Interviewer: What stands out on this target, the salivary secreted peptide of Stomoxys calcitrans?

Designer: A tryptophan, sitting beside a phenylalanine in a loop, near strands rich in lysine. Every structure and effect here comes from a model's prediction of the interface, and none is confirmed by experiment.

Interviewer: The target sequence is: MRSLLFFAMMATLATVALSRSGFWGHRESGDTLIYSKDIQVSAKTDKIVTKKVSYDPWFSRPRITAVVVTDNFKDSYGAEPTLLRGGVGQKYVNILLTGQMSKGIDSTVKIYGKK

The starting minibinder, 89 residues long, is: SLDALMEQMADDMHDHLERKIEEKAEKKAEKKAAKHNPPYEFPYDNERPALEAGAAFIRQLIQLAFARGNPQLAFRFMRLLQMVMALLQ

Computed backbone of the complex, before any changes:
């Protein structure tokens, strides 16, 4: 399916594996913070918890200039962010946060955009 | 004009709902994948409340478009309402 091939290509361009934080795009003159959310998901024994974070408003959609996912864990047990669809240059973005086995998620997602 | 604003809202809603329809097919595949890999959980939240709120809002826009004497715009929102109802099934 075309969506799956696009998905695989986007994952190939994903963030550096050594970092649990992610950064896509660049801040631009005149952009503003259009989305900010703290994502916390409790750990579950013998599970890999995940959370899909979507910025896809029904109206008034500025063009995205940067997506910043900050891993708030103090150690190496933070969740890995993956950009699924949309993103920089588009009016929406879907992000998947994937925790580690038996660990939770504690991340902050910030998105910048320009009208 | 108000009618021009409503047309732009309809465009934005259409784009949003098309993505949700495509995503629904992907969710079905991902649910099967999560079942075959038990340590992974299904990553999607319940979107029903947002879709129901959207449907209610669209019904108000339909009434407003008729009240403004713009049945073409009302029919456009009626088609968008059909998309929302399909996603709620």
């Amino acid at each position: 399916m075309r969506s799956l091939l696009f998905f695989a290509m986007m994952a190939t361009l994903a963030t550096v594996a050594l970092s649990r934080s992610g950064f896509w795009g660049h801040r631009e003159s005149g952009d503003t913070l259009i989305y900010s959310k703290d994502i916390q998901v409790s750990a579950k024994t013998d599970k890999i918890v995940t959370k899909k974070v979507s910025y896809d408003p029904w109206f008034s959609r500025p063009r995205i200039t940067a997506v910043v996912v900050t891993d708030n864990f103090k150690d190496s047990y933070g969740a890995e962010p993956t950009l699924l669809r949309g993103g920089v240059g588009q009016k929406y973005v879907n992000i998947l946060l994937t925790g580690q086995m038996s660990k939770g998620i504690d991340s902050t997602v910030k998105i910048y955009g320009k009208k | 004009s108000l009618d021009a604003l409503m047309e732009q809202m309809a465009d934005d809603m259409h784009d949003h709902l098309e993505r949700k329809i495509e995503e629904k097919a992907e969710k079905k595949a991902e649910k099967k994948a999560a079942k075959h890999n038990p340590p992974y959980e299904f990553p999607y939240d319940n979107e029903r409340p947002a879709l129901e709120a959207g449907a209610a809002f669209i019904r108000q826009l339909i009434q407003l478009a008729f009240a403004r004497g713009n049945p073409q715009l009302a029919f456009r929102f009626m088609r968008l309402l059909q998309m929302v109802m399909a996603l709620l099934q």

How do they meet?

Designer: The binder's first helix lies against that loop, at target W58 and F59, while a short binder strand runs along target I48 to T50. Each step is compared with the parent, the best design so far.

Interviewer: We begin in the first helix, with E to L at position 23.

Designer: It ranks worse. E23 has no steady contact, and leucine packs on target R85, but the pose shifts. New polar contacts form along the helix, while binder E22 loses its salt bridge to R85 and binder P39 its backbone bond to target I48.

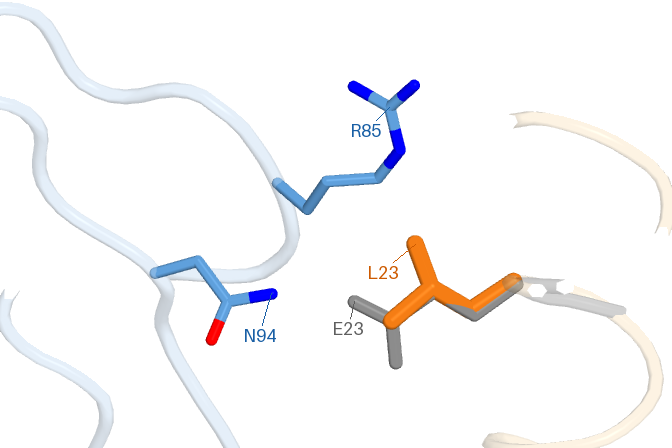
E to L at position 23 near target R85 and N94, with the old side chain gray, the new one orange and target residues blue. Here and below, any dashes link polar atoms that lie close in one sampled model; only those that persist from model to model count as bonds in the text.

Interviewer: What about D to Y at position 12, M to F at 13, H to W at 16 and V to S at 84?

Designer: Far worse, and the model cannot place the binder reliably. In the parent, D12 and M13 rest on target F59, H16 hydrogen-bonds to target D56 and W58, and V84 touches W58. The larger rings may crowd this loop, but no single swap can be blamed.

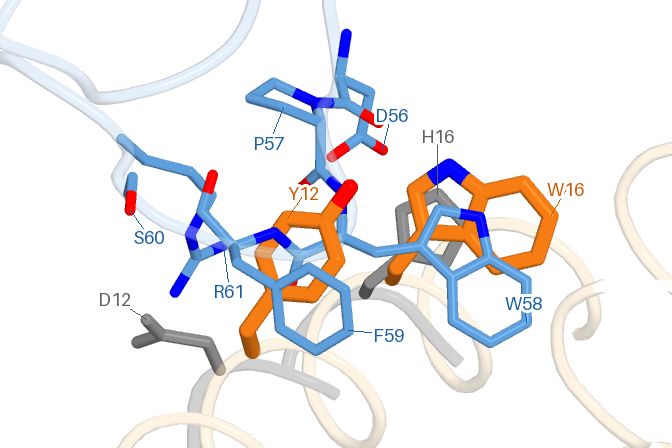
H to W at position 16 and D to Y at 12, overlaid on the parent's pose by target D56 to R61.

Interviewer: And E to I at position 23?

Designer: It is predicted to bind worse. Isoleucine reaches target R85 and Y92, yet the pose moves and binder E22 and P39 lose the same contacts as with leucine. In this parent, a hydrophobic residue here seems to pull the binder out of position.

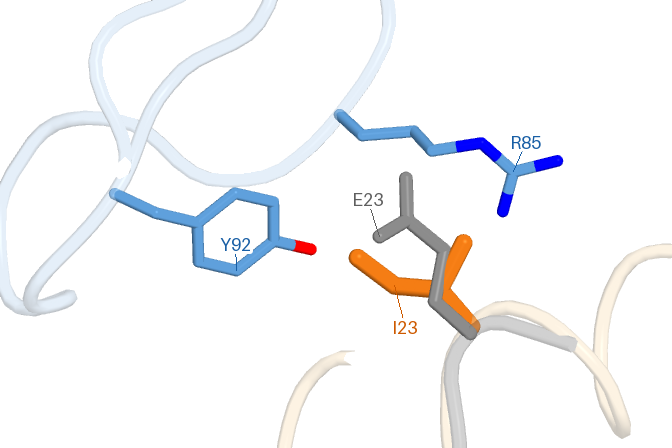
E to I at position 23, with target R85 and Y92.

Interviewer: Next is E to K at position 26.

Designer: That variant is less likely to bind, by the model. E26 forms a salt bridge with target R85, whereas lysine puts a positive charge beside it, probably turning attraction into repulsion.

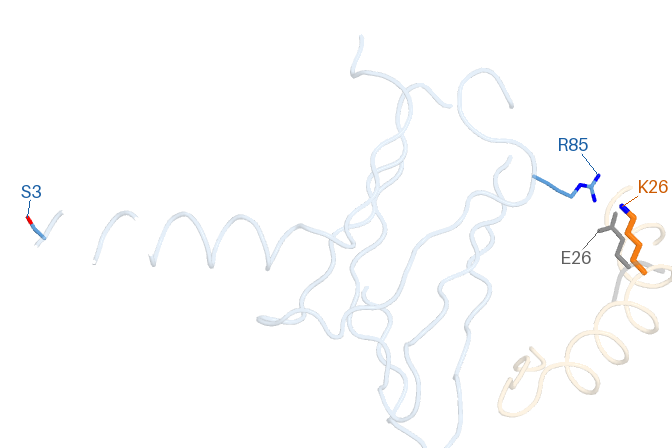
E to K at position 26, beside target R85.

Interviewer: In the loop before the binder's strand, P to Y at position 39?

Designer: It ranks about level, so the parent stays. Tyrosine stops packing on target I48 but keeps the backbone bond to it and the contact with target M101. The backbone may matter more than the side chain here.

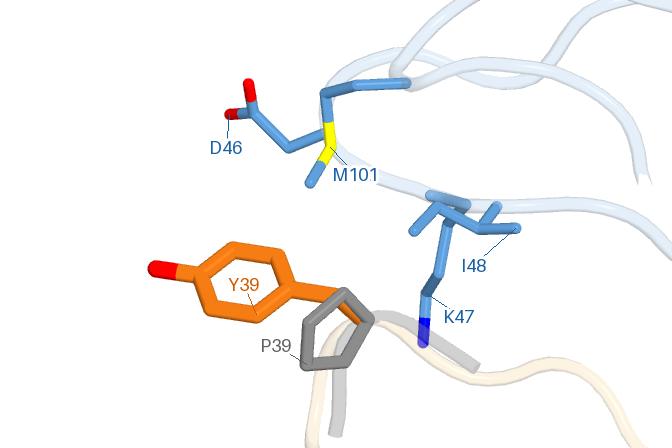
P to Y at position 39, with target I48 and M101.

Interviewer: How does D to V at position 12 fare?

Designer: It ranks far worse, with no trustworthy pose. D12 packs on target F59 and pairs with target R61. Valine cannot make that salt bridge, and its branched shape suits helices poorly; either could contribute.

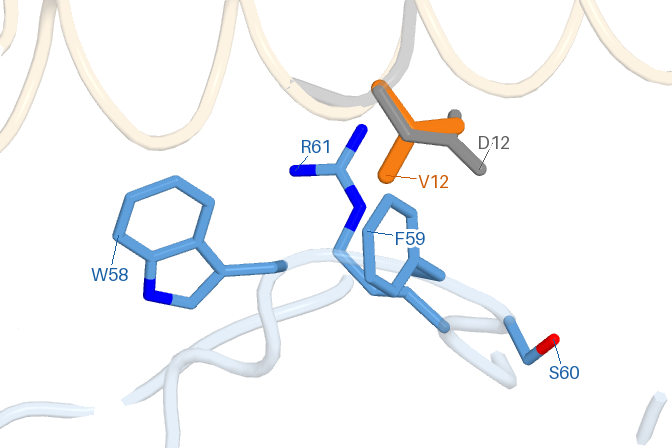
D to V at position 12, overlaid on the parent's pose near target F59 and R61.

Interviewer: Now D to E at position 15, P to R at 39, E to L at 41 and A to L at 50.

Designer: Predicted binding is essentially unchanged. Binder E15 only grazes target K91, and binder L50, like the alanine, only brushes target W58. R39 keeps the backbone bond to target I48. L41 trades a salt bridge with target K44 for packing on target K47 and a further backbone bond to target T50.

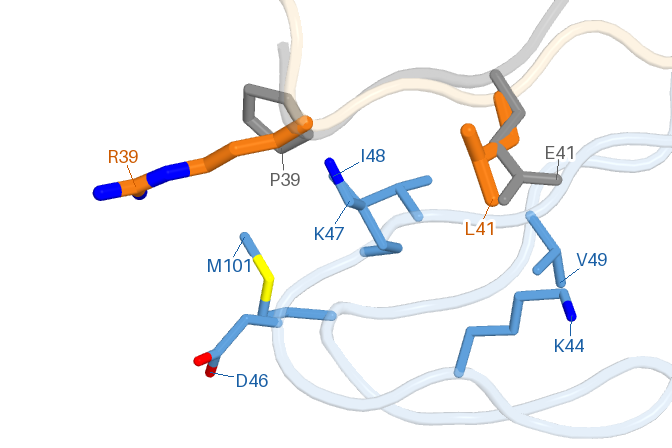
E to L at position 41 and P to R at 39, with target K44, I48, V49 and M101.

Interviewer: And E to L at position 41 alone?

Designer: Again about the same, and it is not kept. Leucine makes the same trade, lying against target K44, K47 and V49. Lysines have long hydrocarbon stems, so packing on them plausibly makes up for the lost charge pair.

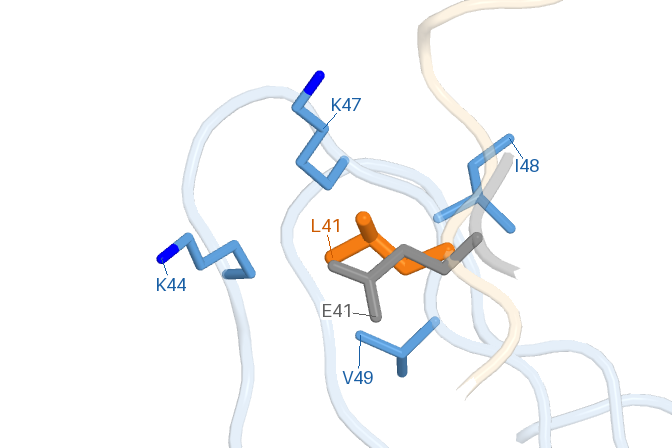
E to L at position 41, among target K44, K47 and V49.

Interviewer: Take E to Q at position 23, E to P at 41, F to L at 42 and Y to D at 44.

Designer: Together they rank worse. Q23 makes only faint contact, and L42 nothing steady. P41 loses the backbone bond to target I48, and D44 gives up tyrosine's packing on target K52. Proline has no amide hydrogen for strand pairing, making it a suspect, though it is not tested alone.

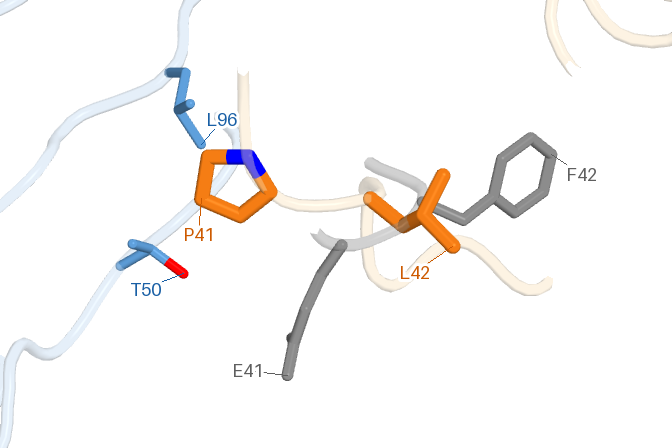
E to P at position 41 and F to L at 42, near target T50.

Interviewer: What happens with E to V at position 22?

Designer: It ranks better and becomes the parent. The salt bridge to target R85 goes, and valine hardly reaches that residue. Elsewhere, binder D12 and M13 gain hydrogen bonds to the backbone of target S60 and W58, and binder L51 packs on W58. The helix may seat better, though the local contacts don't explain why.

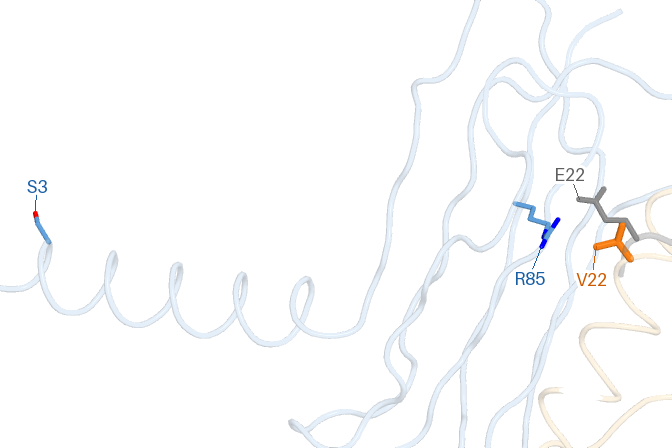
E to V at position 22, near target R85.

Interviewer: Then E to Q at position 26.

Designer: Predicted binding is far worse, and the pose becomes uncertain. Glutamine has glutamate's shape without its charge, so it cannot keep the salt bridge to target R85. Together with the lysine result, that suggests the negative charge matters.

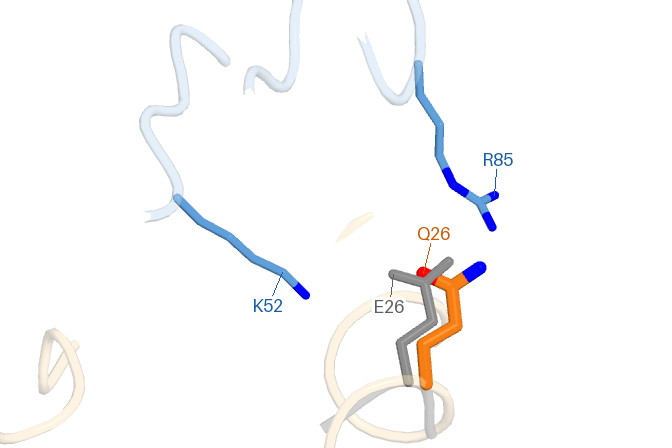
E to Q at position 26, overlaid on the parent's pose by target K52 and R85.

Interviewer: In the binder's strand, P to V at position 43?

Designer: It ranks far better and is carried forward. Proline merely packs on target T50. Valine forms a backbone hydrogen bond with T50 and packs on target K51, while binder E26 gains a salt bridge to target K52. Valine favors strands and supplies an amide hydrogen, which probably extends the pairing.

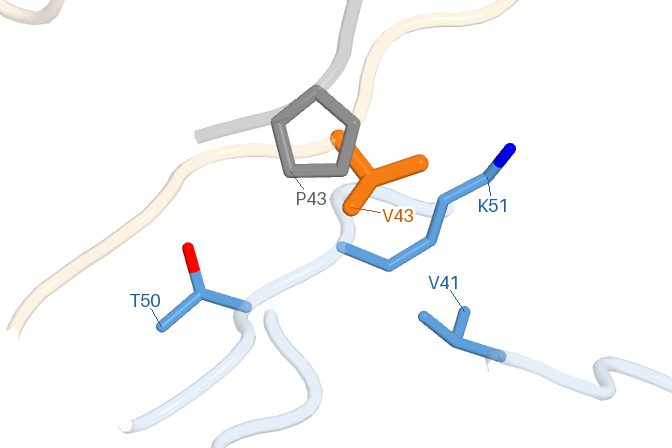
P to V at position 43, with target T50 and K51.

Interviewer: Consider Q to E at position 8, E to L at 23, E to Y at 41 and F to Y at 42.

Designer: This set is more likely to bind, by the model, and forms the new parent. E8 gains a salt bridge to target R61. L23 removes a negative charge that now sits near target D56. Y41 gives up its salt bridge but packs on target K44, K47 and V49, and Y42 still only skims target T50. The credit cannot be divided. Leucine at 23 ranks worse alone in the starting design, so context may matter.

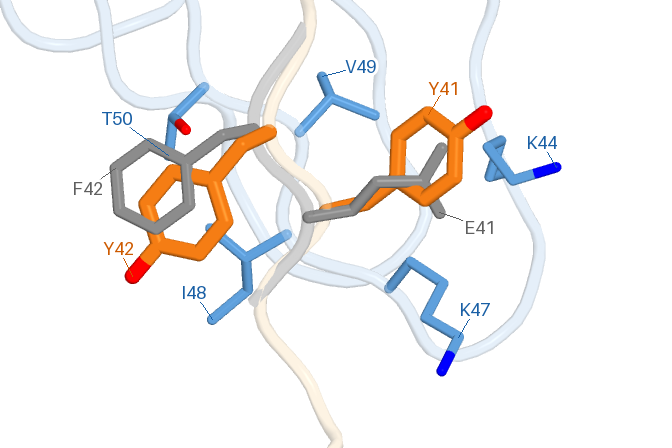
E to Y at position 41 and F to Y at 42, along target K44 and K47 to T50.

Interviewer: And M to T at position 13, R to K at 19, V to R at 43 and I to F at 58?

Designer: They rank far worse, leaving no dependable pose. In the parent, M13 packs on target F59, R19 pairs with target D56, V43 lies on target K51, and I58 brushes target W58. With so much disturbed, the cause stays open.

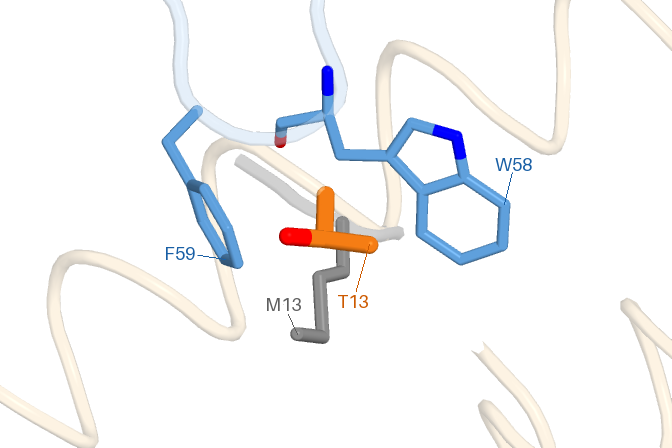
M to T at position 13, overlaid on the parent's pose by target W58 and F59.

Interviewer: What of E to A at position 30?

Designer: It is predicted to bind far worse. In this parent E30 forms a salt bridge with target K52, and the short, neutral alanine makes no lasting contact. That charge pair appears important.

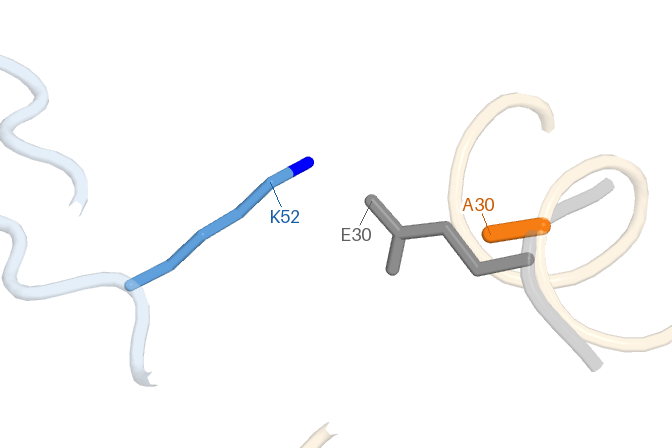
E to A at position 30, near target K52.

Interviewer: How about R to Y at position 19?

Designer: That ranks far worse. Tyrosine packs on target D56, R85 and Y92 and hydrogen-bonds to target N94, but arginine's salt bridge to D56 is gone, as is binder E8's to target R61. The added packing apparently cannot replace them.

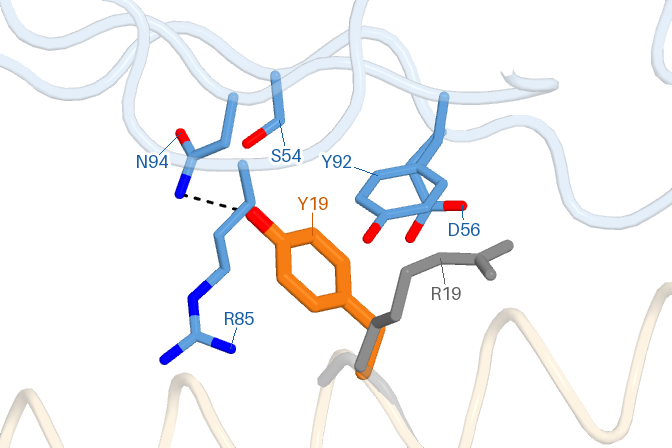
R to Y at position 19, among target D56, R85, Y92 and N94.

Interviewer: Next, P to Y at position 39, Y to E at 41, V to Y at 43 and R to Y at 48.

Designer: The combination ranks worse, although the backbone pairing survives. Y39 packs on target M101 instead of I48. E41 regains its salt bridge to target K44 but loses packing on K47 and V49. Y43 leaves target K51 for V41 and V49, and binder position 48 stays out of contact. Lost packing might be responsible, but no swap is isolated.

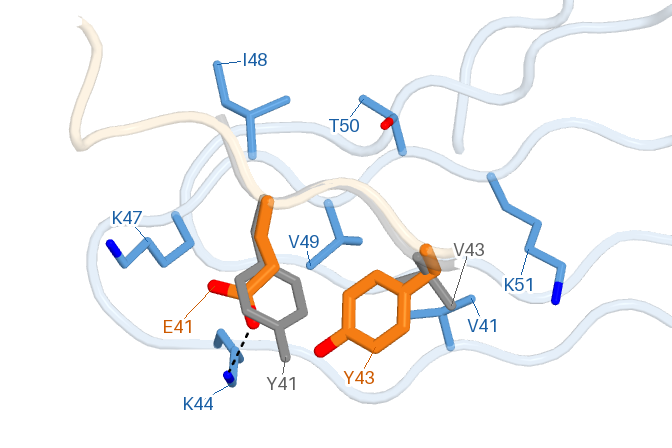
Y to E at position 41 and V to Y at 43, with target V41, K44, V49 and K51.

Interviewer: And V to T at position 22?

Designer: The ranking hardly moves, and valine stays. Neither residue steadily touches the target, so the earlier gain here may owe more to removing glutamate than to adding a hydrophobic group.

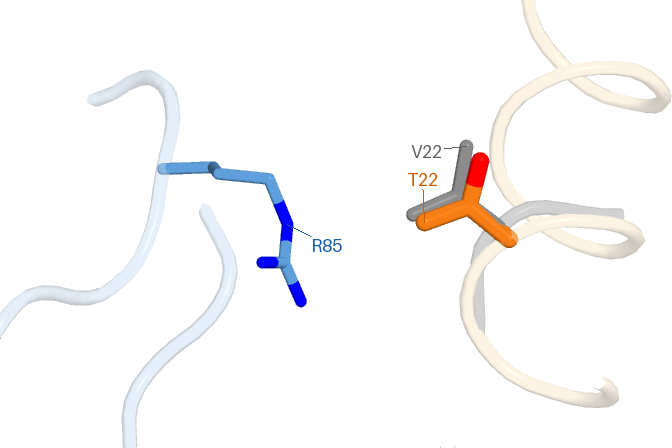
V to T at position 22, near target R85.

Interviewer: What about R to E at position 19, E to I at 26, D to M at 45 and A to T at 50?

Designer: By the model, it is far less likely to bind. E19 loses the salt bridge to target D56, I26 those to target K52 and R85, and M45 the one to target K51. Binder T50 does pack on target W58. The result fits the single swaps at 19 and 26, without assigning blame.

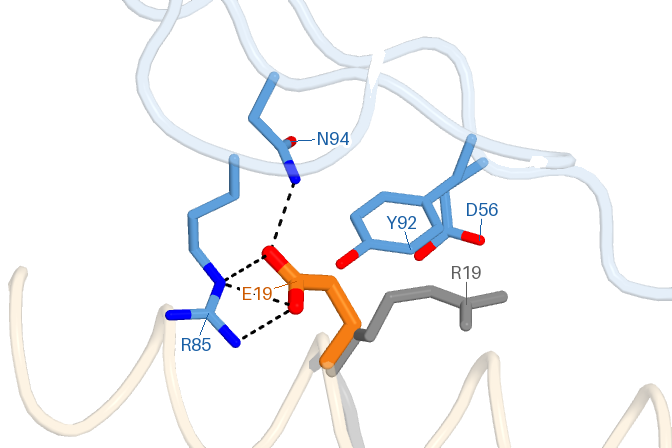
R to E at position 19, with target D56, R85 and Y92.

Interviewer: Which design comes out best?

Designer: The one with E8, V22, L23, Y41, Y42 and V43. It ranks far better than the start, with a confidently predicted interface.

Its sequence is: SLDALMEEMADDMHDHLERKIVLKAEKKAEKKAAKHNPPYYYVYDNERPALEAGAAFIRQLIQLAFARGNPQLAFRFMRLLQMVMALLQ

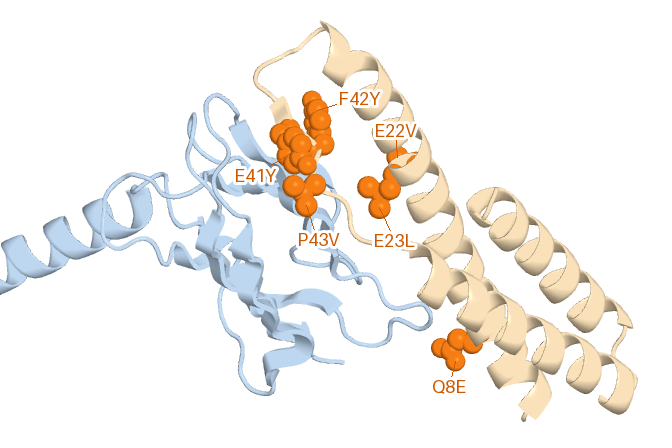
The final complex, with the target pale blue, the binder pale orange and the changed side chains as orange spheres.

Interviewer: So what does this target want from a binder?

Designer: The predictions favor matched charges along the first helix: glutamates at 26 and 30 facing target R85 and K52, and arginine at 19 facing target D56. Aspartate at 12 is worth keeping, and a neutral residue suits 22.

They also favor a strand paired with target I48 to T50, with valine at 43 and some freedom at 39 and 41. Around target W58 and F59, the best design keeps hydrophobic M9, M13, L17, F57 and V84 and the hydrogen-bonding H16, though none is tested alone.

The model argues against proline at 43, and possibly at 41, and against removing the charges at 12, 19, 26 or 30, even in exchange for more packing.